The binder covers a patch of short helices and loops on a thioredoxin-like fold domain-containing protein from Streptomyces, where prolines, threonines and nonpolar side chains lie among charged ones. The binder is a nanobody, and it meets this surface with its three CDR loops and part of its framework. All structures and binding effects described here are predicted, not measured.

Target sequence: MTPANTTGDEGTTLYYGDLSAPHVLQVFLEMRDRASARMAKALLDTIQKGADDGKYAVKFHFAGTMDDTVGGNGDQKALGALAAASDEGQKQFIAYLGALFDHQPFPPAEDKFSQGSVLLSVAGDVDGLRSDGFDRKISDDTYLTWAGESISTFETFGLPGTPAVWFDQENIPVTTVEGEVDTDPQKFLAAIRTS

Starting nanobody, the initial lead: EVQLVESGGGLVQAGGSLRLFCAASGFSLRYYDMAWLRQAPGKRREWVALIDQDGKGYYADSVKDRFTISRDNAKNTVSLQMNSLKPEDTAIYFCARLSDGVRPLWGQGTQVTVSS

Backbone model:
Amino acid sequence: MTPANTTGDEGTTLYYGDLSAPHVLQVFLEMRDRASARMAKALLDTIQKGADDGKYAVKFHFAGTMDDTVGGNGDQKALGALAAASDEGQKQFIAYLGALFDHQPFPPAEDKFSQGSVLLSVAGDVDGLRSDGFDRKISDDTYLTWAGESISTFETFGLPGTPAVWFDQENIPVTTVEGEVDTDPQKFLAAIRTS
Amino acid sequence: EVQLVESGGGLVQAGGSLRLFCAASGFSLRYYDMAWLRQAPGKRREWVALIDQDGKGYYADSVKDRFTISRDNAKNTVSLQMNSLKPEDTAIYFCARLSDGVRPLWGQGTQVTVSS
């Protein structure tokens, strides 16, 4: 079963905005990754505004490496919940993405995103997201298999890590040489204007 | 080449202690969260302990108060002090690099066997 607002050959890529936009921004994240949460807190609103202005569409790609490393399935479960939010709308999807990162469990080794009750509690922060239909998709793991396929698609990119951003296939640095997330939205905007 | 090499495993009687070491090469540990995981025969891999970049340790409930994770950024090593060992602690122990969402880097593992 494929969620709404997906692209790619097997429908494994969630997107935001209009795919007819002149540019494509590809954003690579992991829901259980602390660095991904830092980038989202700093840049997700800026990324959304560019898409809302019609400058690009955003393709979101999600890794599952923490599920493999420390066990559990919180990466996969959270991605399945994002798929359910995408069925409600792109605005609901991106708001839920931000809300999930704002409530990312700490330490990363704890697997609270594997709990449907946690996913539903965070969804309560997003206006209009909770419904009998949405809640059932979380409780029934409607998109869990799809999320596994989406994580497998992520692996085909061969990235050195998350977070990462490509603008029209060109890497836009979002981490310093030390490995810390670069949180400056104006530096980000400058980078995507000149490429 | 980026590597992690675990050492310090062995056979120990229940109630005993072991200290595991993880040596990193090809990158600096200081920029990463590091973890110990373990896998017993026929069981799924489970996390044991994590140490963040600031040196704070976090532990699975099954090992809390018995195990201590530490890091030495100058020597580029992580260690796991294991006290009050139980037969259920028998496993291959792996050191892992976590903190940037990269596919996990781990070593070959070191066997810990706890006899009753």

Numbering runs sequentially along each chain, not by an antibody scheme. Residues belong to the binder unless marked as the target's.

The first candidate is D33->N + Y58->N. D33 in CDR1 forms a salt bridge with target R34, while Y58 in CDR2 lies against target F106 and P107. Predicted affinity decreases, and the starting design remains the lead. The variant cannot be placed reliably on the target, so its contacts are unknown. Losing either the charge pair or the aromatic surface could be responsible.

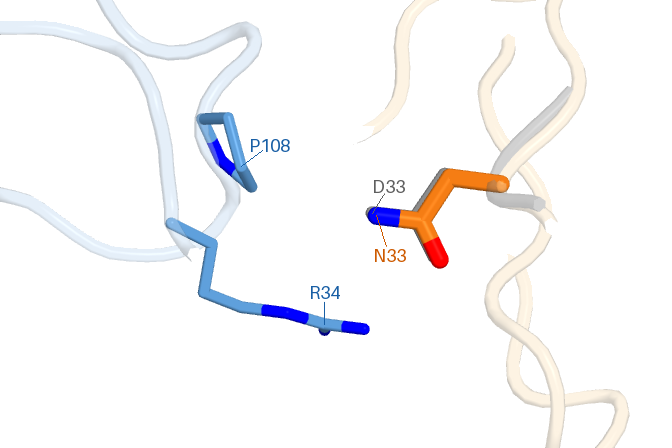
D33->N near target R34 and P108, with the variant overlaid on the earlier pose, the old side chain gray, the new one orange and target residues blue. Each close-up shows one of several predicted models, with close polar atoms joined by dashes; only those that persist from model to model count as bonds in the text.

D100->G + V102->F alters CDR3, where D100 makes a backbone-to-backbone hydrogen bond with target T162 and V102 touches target P160 and G161. Predicted affinity rises sharply, and both mutations are carried forward. G100 keeps the backbone pairing and adds hydrogen bonding to target T162. F102 covers the same residues as valine, its backbone now bonds to target T65, and the G101 backbone bonds to target E30. Glycine may let the loop settle closer while phenylalanine offers more surface, but their contributions cannot be separated.

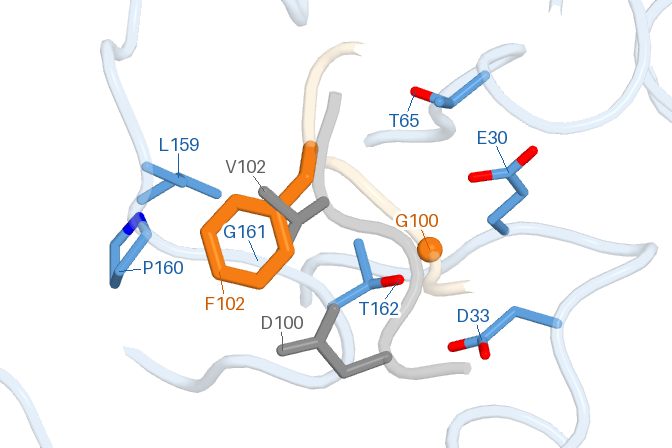
D100->G + V102->F among target E30, T65, P160, G161 and T162.

In Y58->V + G100->H, the mutations replace the ring beside target F106 and P107 and the glycine bonded to target T162. This candidate ranks far lower than the current lead and is dropped. V58 retains the tyrosine's partners, but H100 trades target T162 for contact and a hydrogen bond with target G179, and G101 loses its bond to target E30. Disturbed backbone bonding in CDR3 is a plausible cause, though the smaller side chain at 58 may contribute.

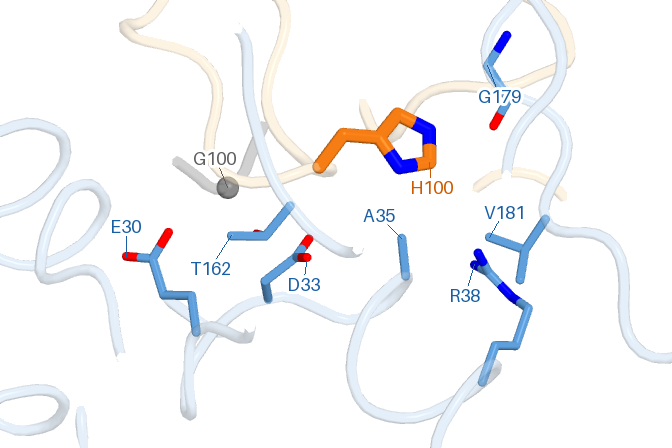
G100->H with target E30, D33, T162 and G179.

Y58->W changes only the residue resting on target F106 and P107. Predicted affinity is essentially unchanged, so tyrosine stays. Tryptophan touches the same residues, suggesting that its larger ring finds little more to cover.

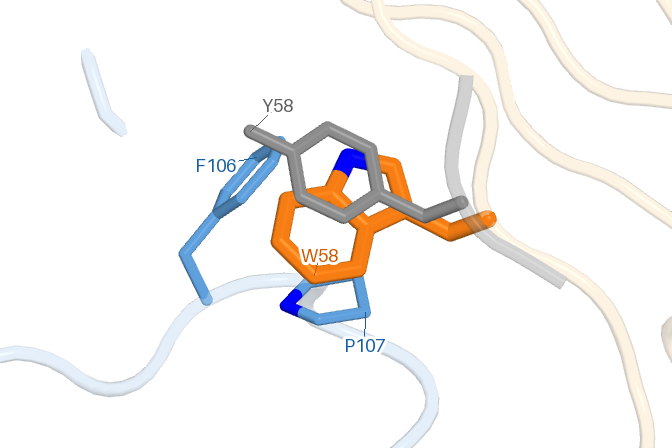
Y58->W beside target F106 and P107.

The next candidate is L50->W + S99->Y. L50 in CDR2 sits against target F106, P107 and P108, whereas S99 in CDR3 only grazes target D33, T65 and M66. It ranks about level with the current lead, and neither mutation is kept. W50 covers target P107 through A109, framework W47 gains contact with target E110, and Y99 merely brushes target D33 and A35. The extra bulk seems to redistribute contact without improving the fit.

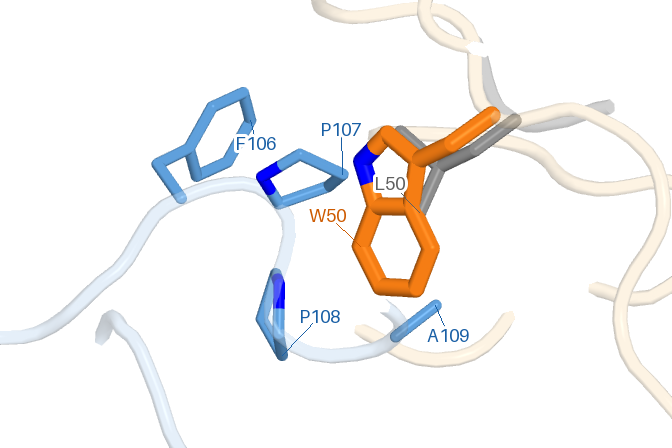
L50->W along target F106, P107, P108 and A109.

S99->P replaces the same serine, with its faint contacts to target D33, T65 and M66. Predicted affinity increases, making this the current lead. Proline nestles against target D33 and M66, and the loop's hydrogen bonds rearrange: G101 gives up target E30 and takes over from G100 in pairing with target T162, while the R103 backbone pairs with that of target P160. Framework L37 also reaches target T69. Because its ring restricts backbone rotation, proline may hold CDR3 in a suitable shape while supplying compact nonpolar surface.

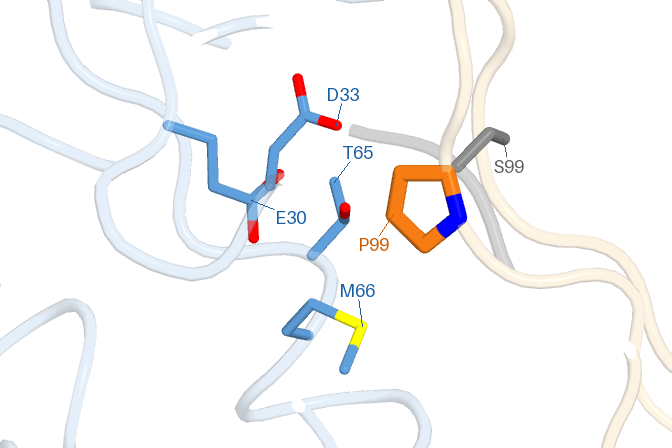
S99->P among target E30, D33, T65 and M66.

G100->L + R103->S acts on a glycine now only lightly touching the target, and on an arginine that forms a salt bridge with target E155 and lies along target P160. Predicted affinity falls steeply, and the lead stands. The binder shifts: L100 meets target T69, S103 scarcely reaches target P160, and CDR1 gains contacts around target E178 and G179 as the framework loses some at target D68 through V70. The missing salt bridge and the bulk at 100 are both likely costs.

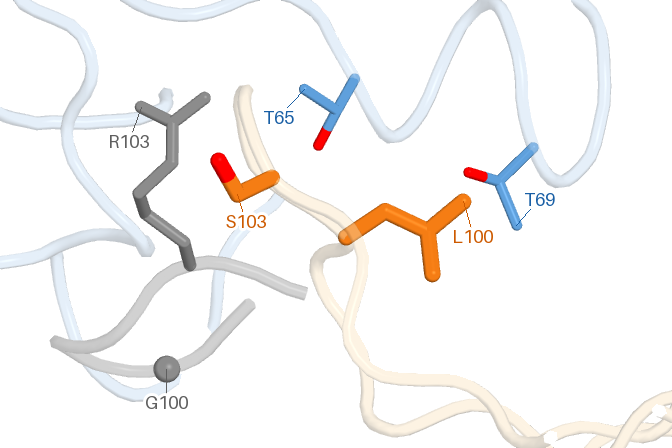
G100->L + R103->S near target T65 and T69, with the old binder overlaid on the new pose.

L98->F + F102->E changes CDR3 residues that touch target M66 and P160, respectively. Predicted affinity is much lower, and the pair is discarded. F98 adds contact with target V70, but E102, despite a backbone bond to target T65, brings a negative charge close to target E155. Framework contacts with target D68 and T69 also disappear. Charge repulsion is a reasonable explanation, although the ring at 98 may share the blame.

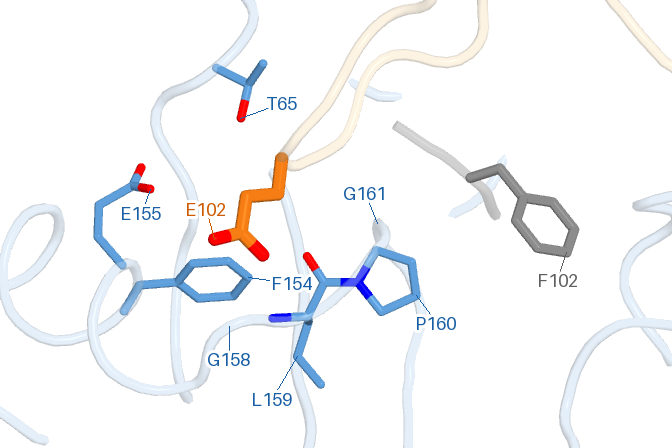
F102->E near target T65, E155 and P160, with the old binder overlaid on the new pose.

With L98->W + R103->Y, aromatic rings replace the leucine against target M66 and the arginine paired with target E155. The candidate ranks far lower, leaving the lead as it is. W98 reaches target M66, T69, V70 and P108, and Y103 preserves the backbone bond to target P160. However, the salt bridge is gone, as are the contacts of framework L37 and R45 with target D68 through V70. The new packing apparently cannot repay these losses.

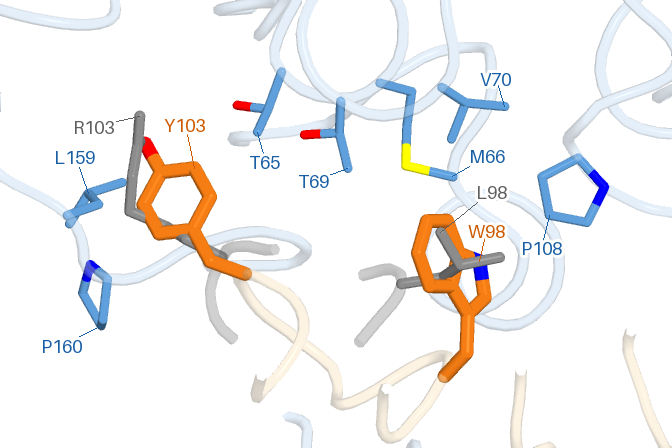
L98->W + R103->Y with target M66, T69, V70, P108 and P160.

Y31->H concerns a CDR1 ring that leans on target E178 and E180. Predicted affinity holds about steady, and tyrosine is retained. Histidine keeps these contacts and adds a hydrogen bond to target E180. Such a bond may bring little net gain, since both partners could otherwise bond to water.

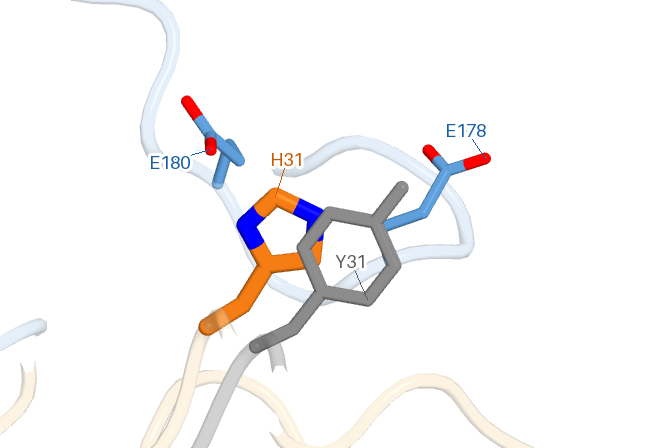
Y31->H beside target E178 and E180.

G101->V adds a side chain where glycine pairs with the backbone of target T162. Predicted affinity is higher, and the mutation joins the current lead. Valine preserves the pairing and rests against target T175 and G179. G100 regains its backbone bond to target T162, and P99 exchanges target D33 for target T65 and T69, although F102 loses contact with target P160 and L37 with target T69. The side chain probably fills space that glycine leaves empty.

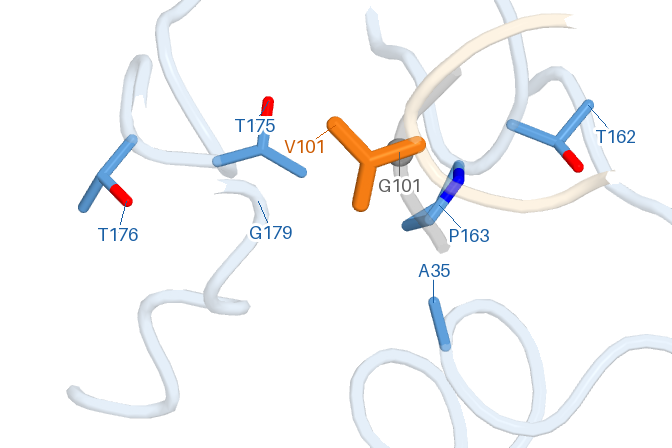
G101->V among target T162, T175 and G179.

Y32->K + P99->G combines a CDR1 position that just skims target E178 with the proline seated on target T65, M66 and T69. Predicted affinity falls, so neither is adopted. K32 finds no lasting partner, G99 makes only glancing contacts, and L50 loses target F106. Removing proline's surface and stiffness is the likelier cause, but an effect of the lysine cannot be excluded.

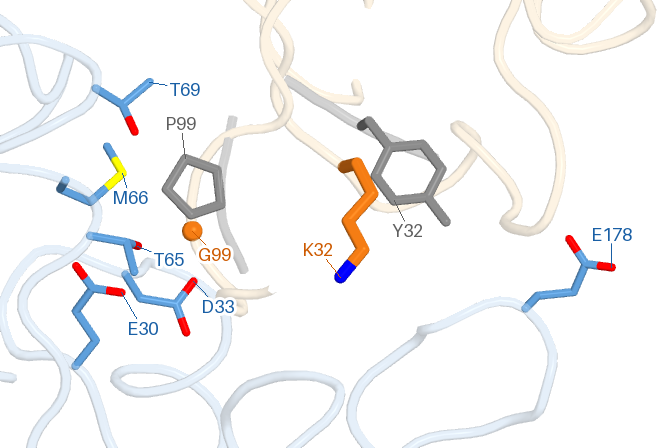
Y32->K + P99->G with target T65, M66, T69 and E178.

G100->I replaces just the glycine whose backbone pairs with target T162. Predicted affinity decreases greatly, and glycine stays. Isoleucine loses that bond and touches target T69 instead, while P99 leaves target T65 and M66 and W47 loses its hydrogen bond to target A109. Together with the histidine and leucine candidates, this single mutation suggests that a bulky residue at 100 keeps the loop from seating.

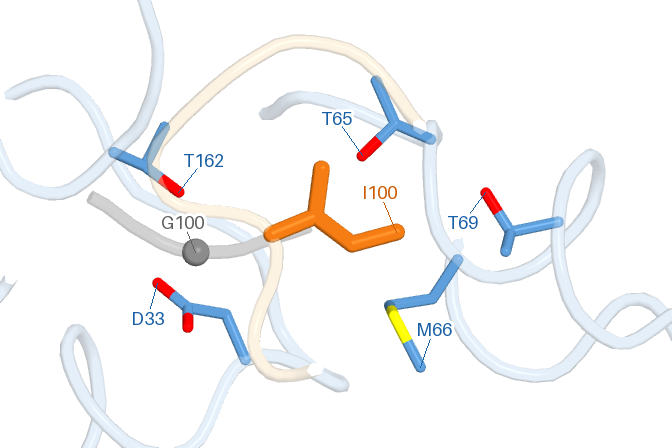
G100->I near target T65, M66, T69 and T162.

V101->Q puts a longer, polar side chain where valine bonds to target T162 through its backbone and touches target T175 and G179. The two designs rank about equally, and valine remains. Q101 keeps target T162 and G179 as partners and adds hydrogen bonds to target G161, T175 and T176. The cost of stripping water from the amide may offset those bonds.

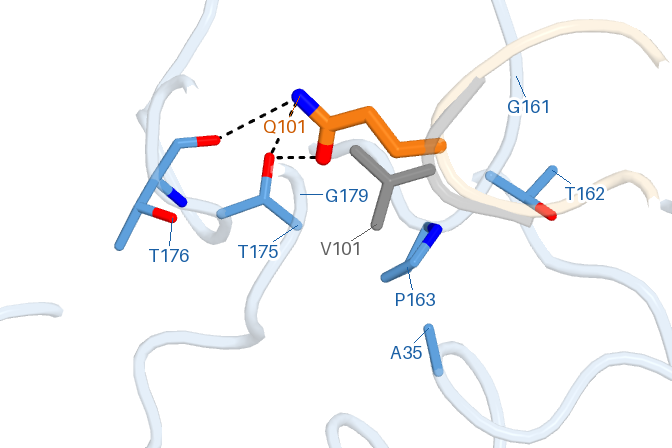
V101->Q among target G161, T162, T175, T176 and G179.

P99->N exchanges the ring lying against target T65, M66 and T69 for a small amide. Predicted affinity is far lower, and proline is kept. N99 leaves those residues to touch target R34 and bond to its backbone, while W47 loses its hydrogen bond to target A109 and D52 its contact with target F106. The new bond appears to be a poor substitute for proline's shape and packing.

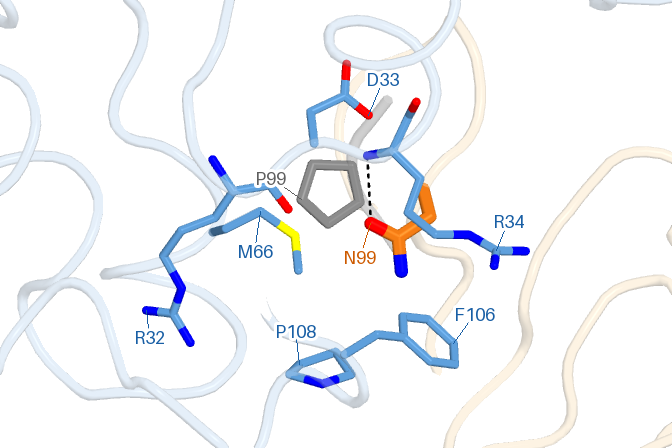
P99->N near target D33, R34 and M66, with the old binder overlaid on the new pose.

The best design overall carries S99->P + D100->G + G101->V + V102->F. Its predicted affinity is far higher than that of the start, and its interface is modelled with confidence.

Final sequence: EVQLVESGGGLVQAGGSLRLFCAASGFSLRYYDMAWLRQAPGKRREWVALIDQDGKGYYADSVKDRFTISRDNAKNTVSLQMNSLKPEDTAIYFCARLPGVFRPLWGQGTQVTVSS

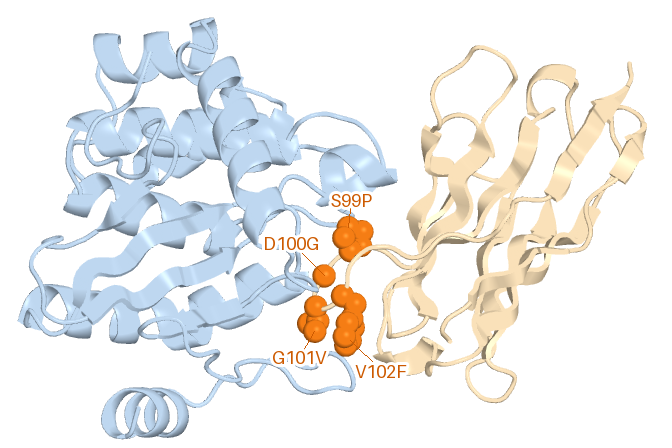
The final complex, with the target pale blue, the binder pale orange and side chains that differ from the start as orange spheres.

Against this target, the predictions favor a CDR3 whose backbone pairs with target P160 and T162. They prefer proline at 99 against target T65, M66 and T69, glycine at 100, and a side chain at 101, valine or glutamine, that reaches target T175 and G179. Phenylalanine at 102 and an arginine at 103 facing target E155 belong to this arrangement, though neither position is tested alone.

Around that loop, L50 and an aromatic residue at 58 cover target F106 and P107, D33 pairs with target R34, tyrosine or histidine at 31 meets target E178, and framework W47 and W106 rest on target A109 and T69, respectively. Larger rings in CDR2 bring no evident gain. The predictions argue most directly against bulk at 100 and against giving up proline at 99. On the weaker evidence of paired mutations, they also discourage aromatic residues at 98, a negative charge at 102, and removal of either salt bridge.